# Fitting a minibinder to lachrymatory-factor synthase

How does a helix hold on to a surface that is partly oily and partly charged? That was the problem posed by this site on lachrymatory-factor synthase, where β-strands and their neighbouring loops displayed aliphatic and aromatic side chains alongside lysines and exposed backbone. Covering nonpolar groups is generally favourable, but polar groups that lose their water need new partners.

The target sequence was: METAAYHHHDHHRQVVDHHDQQHQKKWEGEASTELKTCKPQQVWPLLEDFFGLNKWFPTLSICLPVEGLSGQPGCVRYCAGFKTPVDDRNNKTSSKKEIRVNWTKQKLLSTDRTRMVFSYSIVDGNVGFHSYVSTVKVAPTEEGGCSIKWWYEVEPVEGWKPQDLDGFIGKGLQVMATRMEEALQAYVEVTKS

The starting binder, an 85-residue helical protein, was: MSEKEEIIEILRELVRRNPHAREKAIYMYGLAMEGEDISEYLEEFKDVVSEPDLLEKADKLIELARTSEYDEFVDALKEVVMEMR

The predicted pose of the binder on its target:
Amino acid sequence: METAAYHHHDHHRQVVDHHDQQHQKKWEGEASTELKTCKPQQVWPLLEDFFGLNKWFPTLSICLPVEGLSGQPGCVRYCAGFKTPVDDRNNKTSSKKEIRVNWTKQKLLSTDRTRMVFSYSIVDGNVGFHSYVSTVKVAPTEEGGCSIKWWYEVEPVEGWKPQDLDGFIGKGLQVMATRMEEALQAYVEVTKS
Amino acid sequence: MSEKEEIIEILRELVRRNPHAREKAIYMYGLAMEGEDISEYLEEFKDVVSEPDLLEKADKLIELARTSEYDEFVDALKEVVMEMR
Repeated sequence: METAAYHHHDHHRQVVDHHDQQHQKKWEGEASTELKTCKPQQVWPLLEDFFGLNKWFPTLSICLPVEGLSGQPGCVRYCAGFKTPVDDRNNKTSSKKEIRVNWTKQKLLSTDRTRMVFSYSIVDGNVGFHSYVSTVKVAPTEEGGCSIKWWYEVEPVEGWKPQDLDGFIGKGLQVMATRMEEALQAYVEVTKS
Repeated sequence: MSEKEEIIEILRELVRRNPHAREKAIYMYGLAMEGEDISEYLEEFKDVVSEPDLLEKADKLIELARTSEYDEFVDALKEVVMEMR
């Protein structure tokens, strides 16, 4: 639910027409992280393995193929086990709640190995994501490492605040960077002989 | 054949032959990881299959879950789900 109750006077603006439900303002956000010890060419393959996300993204216990081959547009992954900020807030006093597993099916829309960028959408799930599209890019940094930028857009998610999604992605990226750096350092040690 | 091995074989057949049973198995494994007792949900396999022999296998699976150690059942489910990687 959007809660922009402040100095929101100057625009405002959702366009209203005969299909009002389709013109709700979308949420957009971005987050980034840096891997100071890794080059883009080391990091990109880890993300290009579309079905391997749960190795890197925290609290994601399941990431499995549903359709297609990893890294080919049109392939679909099933991602599950994650917790949302809304789940955390509701647990404080909610003794009534039924336990469920948060899950999504995510479809790879496009990938460009040369530019190290891909996009995906969420095509099914039980979290209430509608029209979700995300873009992920790996790029070099001036310090000789690399960055991962994760941009998204989605229709307002019932029961959520925009800050919930920003926080989820931002925290996840930081953990992911740490895990990738640790794994890539271990790989170098094994292959050094 | 041990009960765990029998559970694995039944789950493999359900998953191989029915995409909805595949997704059900993944969801149940997710519930088990959250600490839920999935024994109460196993009947849902029968909701997603229609082939008579798969229905019989689902019935057998439910019976095996009733008679086996719960942790062994969950381990069998995990093994089948991890094969999907």

Every structure and outcome here came from a computational prediction, so real binding may differ.

The binder met the target mainly through helix 2, with a further contact from its C-terminal end. Each variant was compared with the parent sequence, meaning the best design up to that point.

## 1. E23Q+I26Q

We began on helix 2, where the binder's E23 formed a salt bridge with target K105, and I26 lay against target I62, L64 and Y78. With glutamine at both positions, predicted engagement faded, and no reliable bound arrangement emerged. Losing a charge pair or putting an amide on a nonpolar patch could each have been responsible.

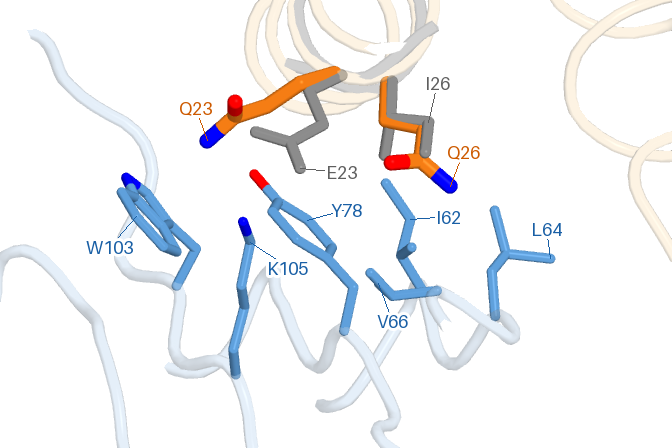
E23Q+I26Q is laid onto the earlier pose, with old side chains in gray, new ones in orange, and target residues including I62, L64, Y78 and K105 in blue. These views use one predicted model apiece and draw its polar contacts as dashes; a bond that most other predictions lack is treated as absent in the text.

## 2. Y27H+E34N

The binder's Y27 rested on target V101 and W103 and hydrogen-bonded to the V101 backbone, while E34 paired with target K83. For Y27H+E34N, the predicted outcome was a loss of affinity. The binder's placement became uncertain, perhaps because histidine had less reach, or because asparagine offered the lysine no charge.

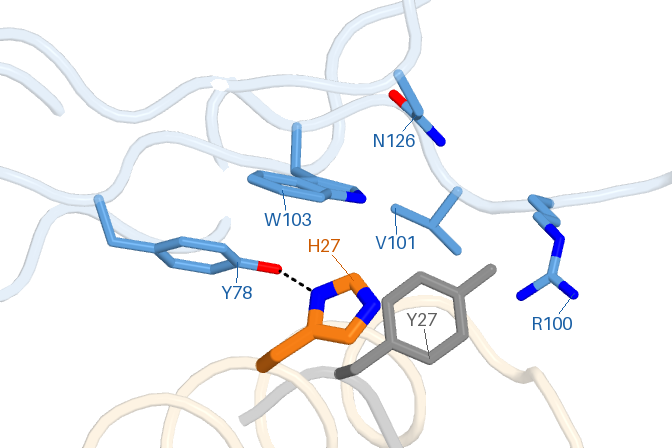
Y27H is shown with target Y78, V101 and W103.

## 3. L31K+M84I

L31 of the binder touched target R100 and V101, and M84, on helix 5, touched target L64. As a result of L31K+M84I, computed affinity decreased, leaving no dependable pose. A lysine beside the target's arginine may have been repelled, although the branched isoleucine could also have fitted poorly.

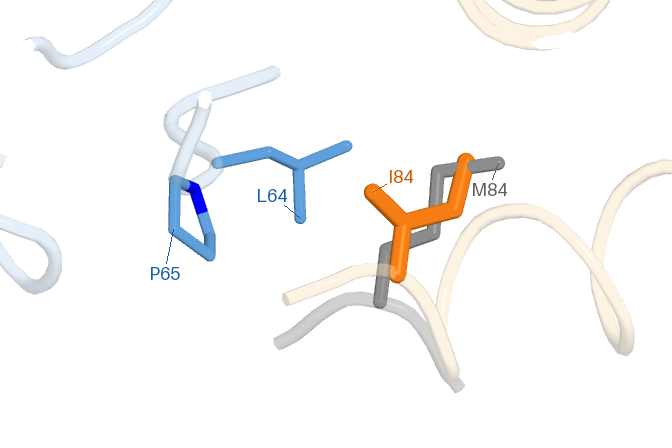
M84I is overlaid on the earlier pose beside target L64 and P65.

## 4. I26L+Y27F

Next, the binder's I26, over target I62, L64 and Y78, became its isomer, and Y27, hydrogen-bonded to target V101, lost its hydroxyl. This variant was predicted to engage the target less strongly than the parent sequence did. It could not be placed with confidence, which suggested that side-chain shape, the hydrogen bond or both mattered.

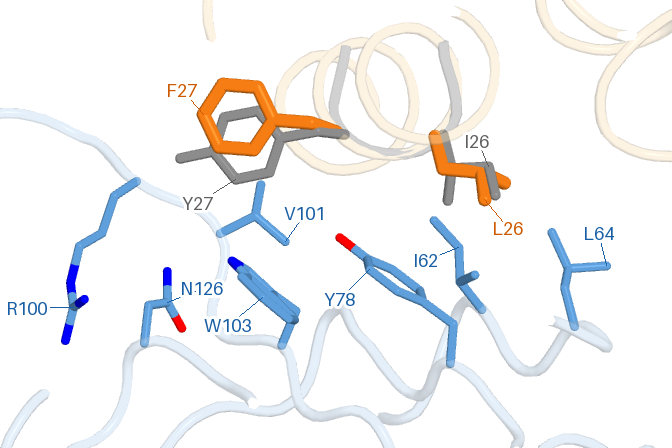
I26L+Y27F is laid onto the earlier pose among target I62, L64, Y78, V101 and W103.

## 5. L31G+R85D

These mutations replaced the binder's L31, which met target R100 and V101, and its terminal R85, which leaned on target L64. The takeaway was that modelled binding deteriorated. No trustworthy complex formed. Glycine removed nonpolar surface and may have loosened the helix, while aspartate lacked arginine's long aliphatic stem.

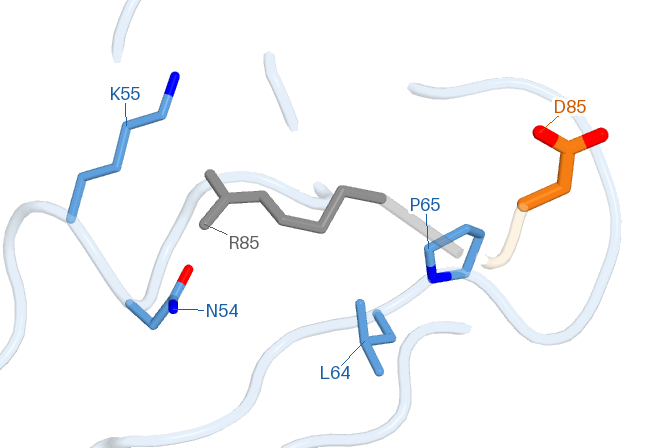
R85D is superimposed on the earlier pose near target K55, L64 and P65.

## 6. Y27N+V81I

Here the binder's Y27, seated on target V101 and W103, changed along with V81, which only grazed target L64. Engagement likely weakened, according to the prediction, and the binding geometry was unresolved. Loss of the aromatic ring was a plausible cause, though the extra bulk at position 81 could not be excluded.

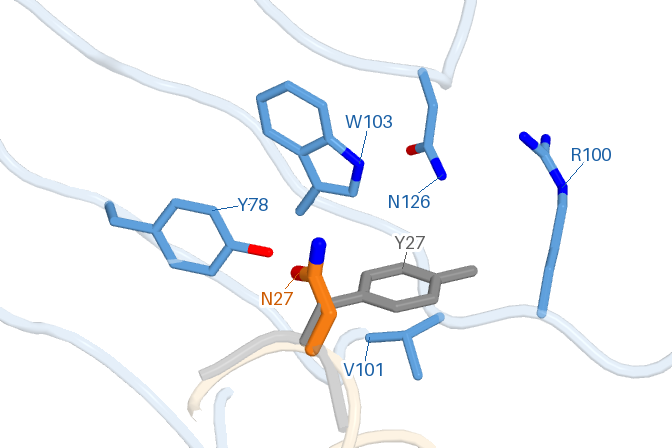
Y27N is laid onto the earlier pose beside target Y78, V101 and W103.

## 7. Y27F

What did the hydroxyl alone contribute? Y27F kept the binder ring that lay on target V101 and W103 but removed the group able to bond to the V101 backbone. The predicted result was lower affinity, with no convincing pose. Because this mutation stood alone, it implied that a phenyl ring by itself was not enough in this parent sequence.

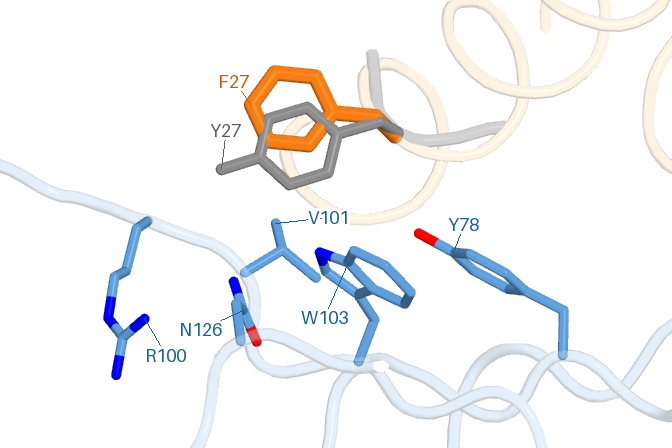
Y27F is overlaid on the earlier pose with target R100, V101 and W103.

## 8. Y27V

Valine then replaced the same binder tyrosine, the partner of target V101 and W103. With Y27V, expected affinity fell. The binder found no well-defined position, probably because a short, branched side chain supplied neither a broad face nor a hydrogen bond.

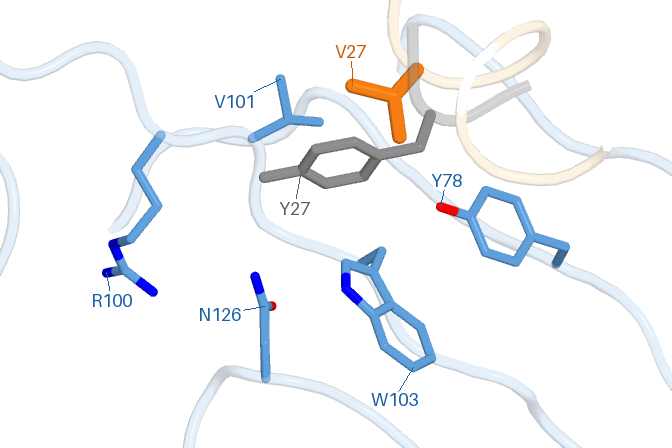
Y27V appears beside target Y78, V101 and W103.

## 9. E23K+L31K

Lysines replaced the binder's E23, which paired with target K105, and L31, which contacted target R100 and V101. The variant was modelled as binding less strongly than the parent sequence, still the starting design. Its contacts could not be assigned reliably, but both new charges were introduced near positive target residues, making repulsion a reasonable inference.

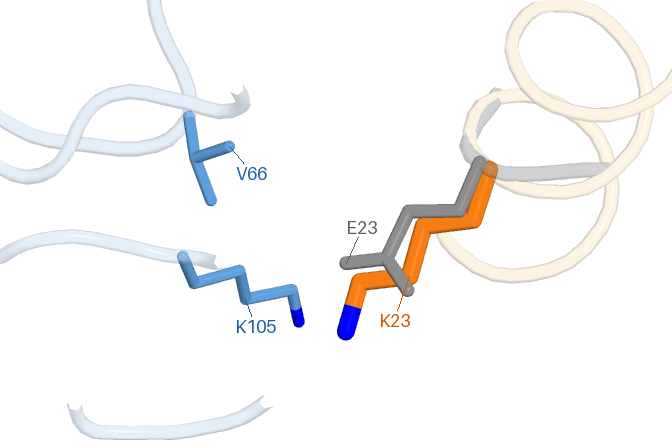
E23K is laid onto the earlier pose near target V66 and K105.

## 10. M33Q

The binder's M33, on helix 2, lay against target S61. With glutamine there, the message was that predicted binding improved. Q33 only brushed target S61 and I62, so the contacts did not explain the gain, although an amide may have suited a position beside serine. M33Q was carried forward.

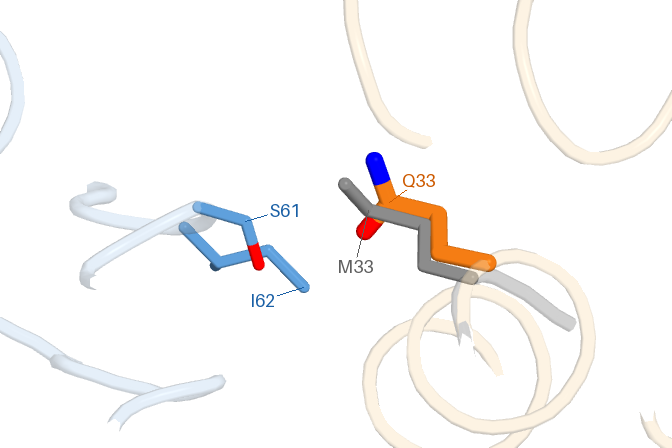
M33Q is shown with target S61 and I62.

## 11. P19K+G30A

Both positions lay in the binder's helix 2, where P19 had no consistent target contact and G30 lightly touched target I62 and V101. Predicted engagement intensified greatly, and both mutations entered the parent sequence.

K19 still had no steady partner, A30 grazed target I62, A80 and V101, and the binder's R22 lost its hydrogen bond to the target's P65 backbone. These changes hardly accounted for so large a gain. Proline and glycine both tend to destabilize helices, so a steadier helix was plausible, perhaps with the new methyl filling a small gap. Neither mutation could be credited alone.

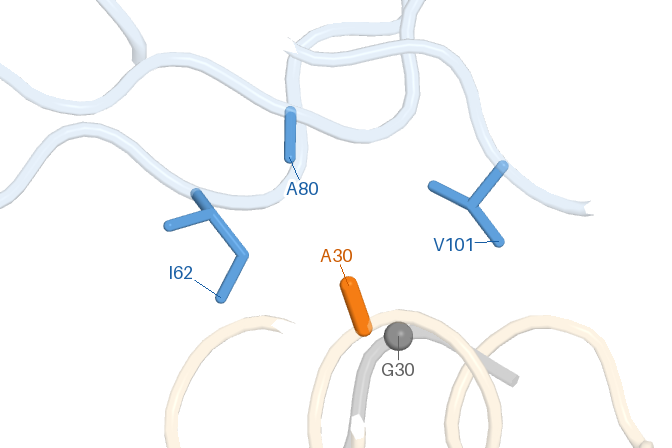
G30A is shown among target I62, A80 and V101.

## 12. E23W

In the new parent sequence, the binder's E23 pressed against target Y78 and K105 and retained its salt bridge to the lysine. For E23W, the computed outcome was a large loss of affinity. No credible pose remained, presumably because the indole removed the charge pair and crowded the site.

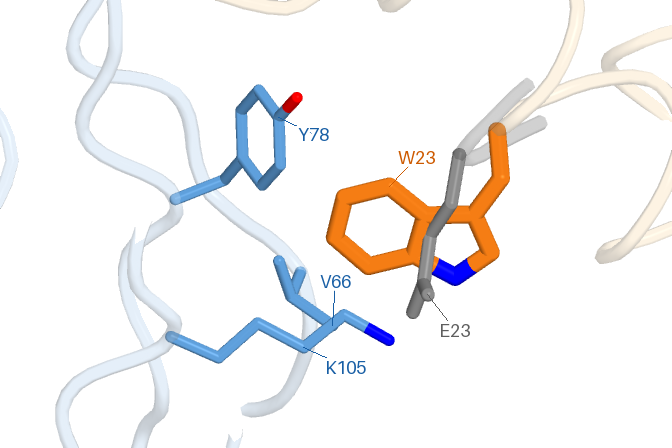
E23W appears with target V66, Y78 and K105.

## 13. E23D+E36A

The binder's E23, against target Y78 and K105, was shortened by one carbon, and its loop residue E36, by now without a steady contact, became alanine. As a result, predicted affinity increased, and both mutations were kept.

D23 preserved the K105 salt bridge and the Y78 contact, while A36 and the binder's L31 both settled against target I99. The binder's R22 also came close to the like-charged target K105. Better nonpolar coverage of I99 may have outweighed that repulsion, but the two mutations were not tested separately.

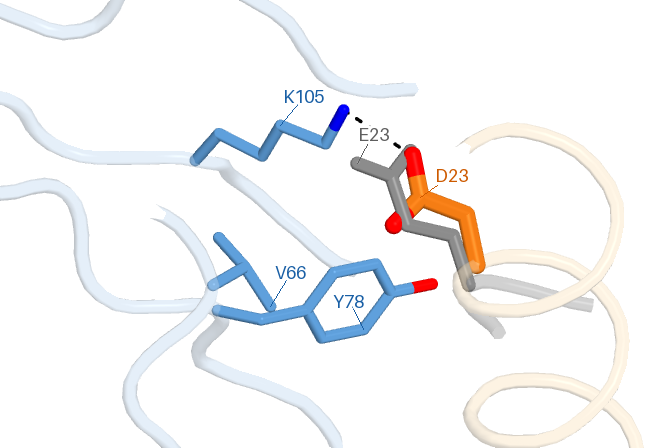
E23D is shown beside target V66, Y78 and K105.

## 14. I26W+A30I

The binder's I26 sat on target I62, L64 and Y78, and A30 now rested on target V101. With both enlarged, the variant was predicted to engage far less strongly than the parent sequence did. It had no reliable docking arrangement, suggesting that bulk at one or both positions held the helix off the target.

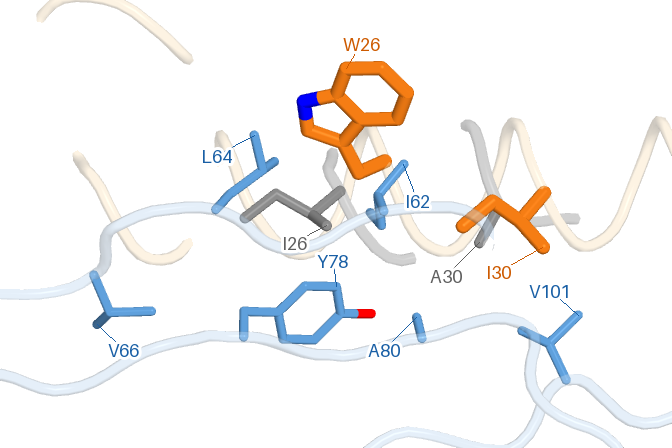
I26W+A30I is shown among target I62, L64, Y78, A80 and V101.

## 15. M84V+R85W

At the binder's C-terminus, M84 skimmed target L64 and P65, and R85 lay on L64. The upshot of M84V+R85W was that modelled binding worsened.

Neither new residue held a steady contact. The binder's R22 left target V66 and the vicinity of K105 to hydrogen-bond with the P65 backbone, and its Y29 gained contact with target I62. These shifts apparently did not make up for the reduced coverage of L64.

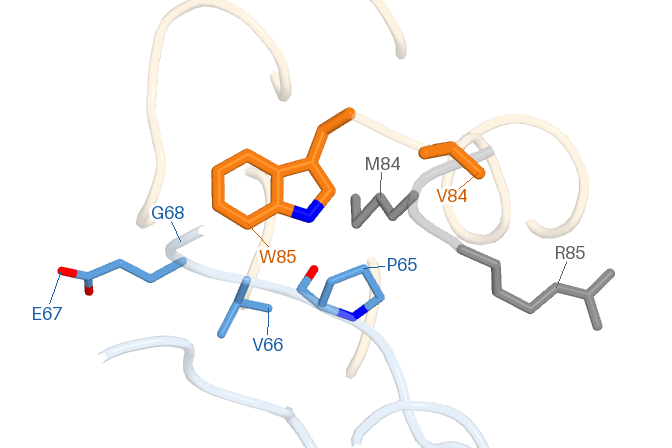
M84V+R85W is shown near target P65, V66, E67 and G68, with the old binder laid onto the new pose.

## 16. Y27W

Tryptophan replaced the binder's Y27, which still lay on target V101 and W103 and bonded to the V101 backbone. Predicted engagement remained about steady, and the parent sequence kept its tyrosine.

W27 made only light contact with target Y78, V101 and W103, without the hydrogen bond, while target I62 lost the binder's I26 and gained its Y29. The contacts did not readily explain this tolerance. The larger ring may have compensated, or this parent sequence may have been more forgiving than the starting design.

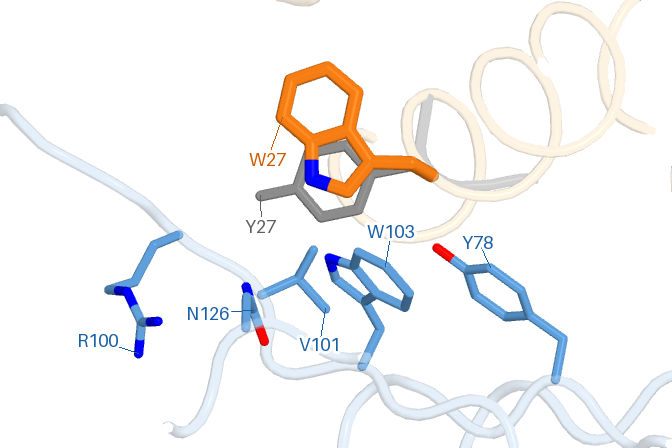
Y27W appears with target Y78, V101 and W103.

## The resulting design and what the target favored

The best design was variant 13, which carried P19K+E23D+G30A+M33Q+E36A. It had a confidently modelled interface and was predicted to bind far better than the start.

Its sequence was: MSEKEEIIEILRELVRRNKHARDKAIYMYALAQEGADISEYLEEFKDVVSEPDLLEKADKLIELARTSEYDEFVDALKEVVMEMR

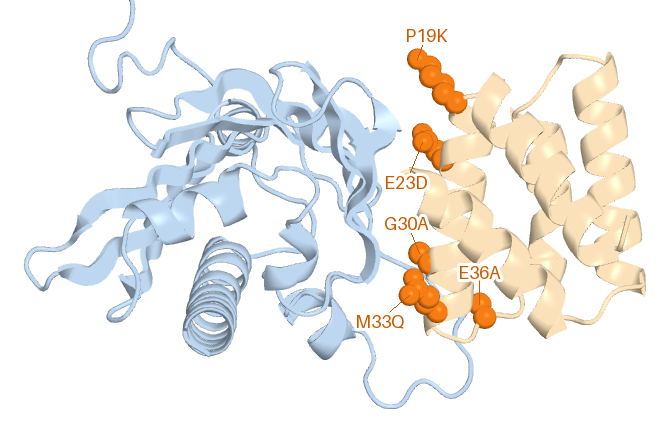
The whole final complex is shown with the target in pale blue, the binder in pale orange, and side chains that differ from the start as orange spheres.

The predictions favored a binder helix with a nonpolar centre flanked by acids. At the centre, I26 covered target I62, L64 and Y78, a small A30 met V101, and L31 met I99 and V101. Position 27 suited tyrosine, with tryptophan comparable in the one setting tried. On the flanks, the binder's D23 and E34 paired with target K105 and K83, while its R22, A36 and R85 reached target V66, I99 and L64, respectively. Glutamine was preferred to methionine at binder position 33, as was the combined replacement of proline and glycine at 19 and 30.

The predictions argued against phenylalanine or valine at binder position 27 and tryptophan at 23. With less certainty, because those mutations came in pairs, they also disfavored other losses of the acid at 23, replacing I26, adding bulk at 30, lysine or glycine at 31, and giving up the C-terminal contact with target L64.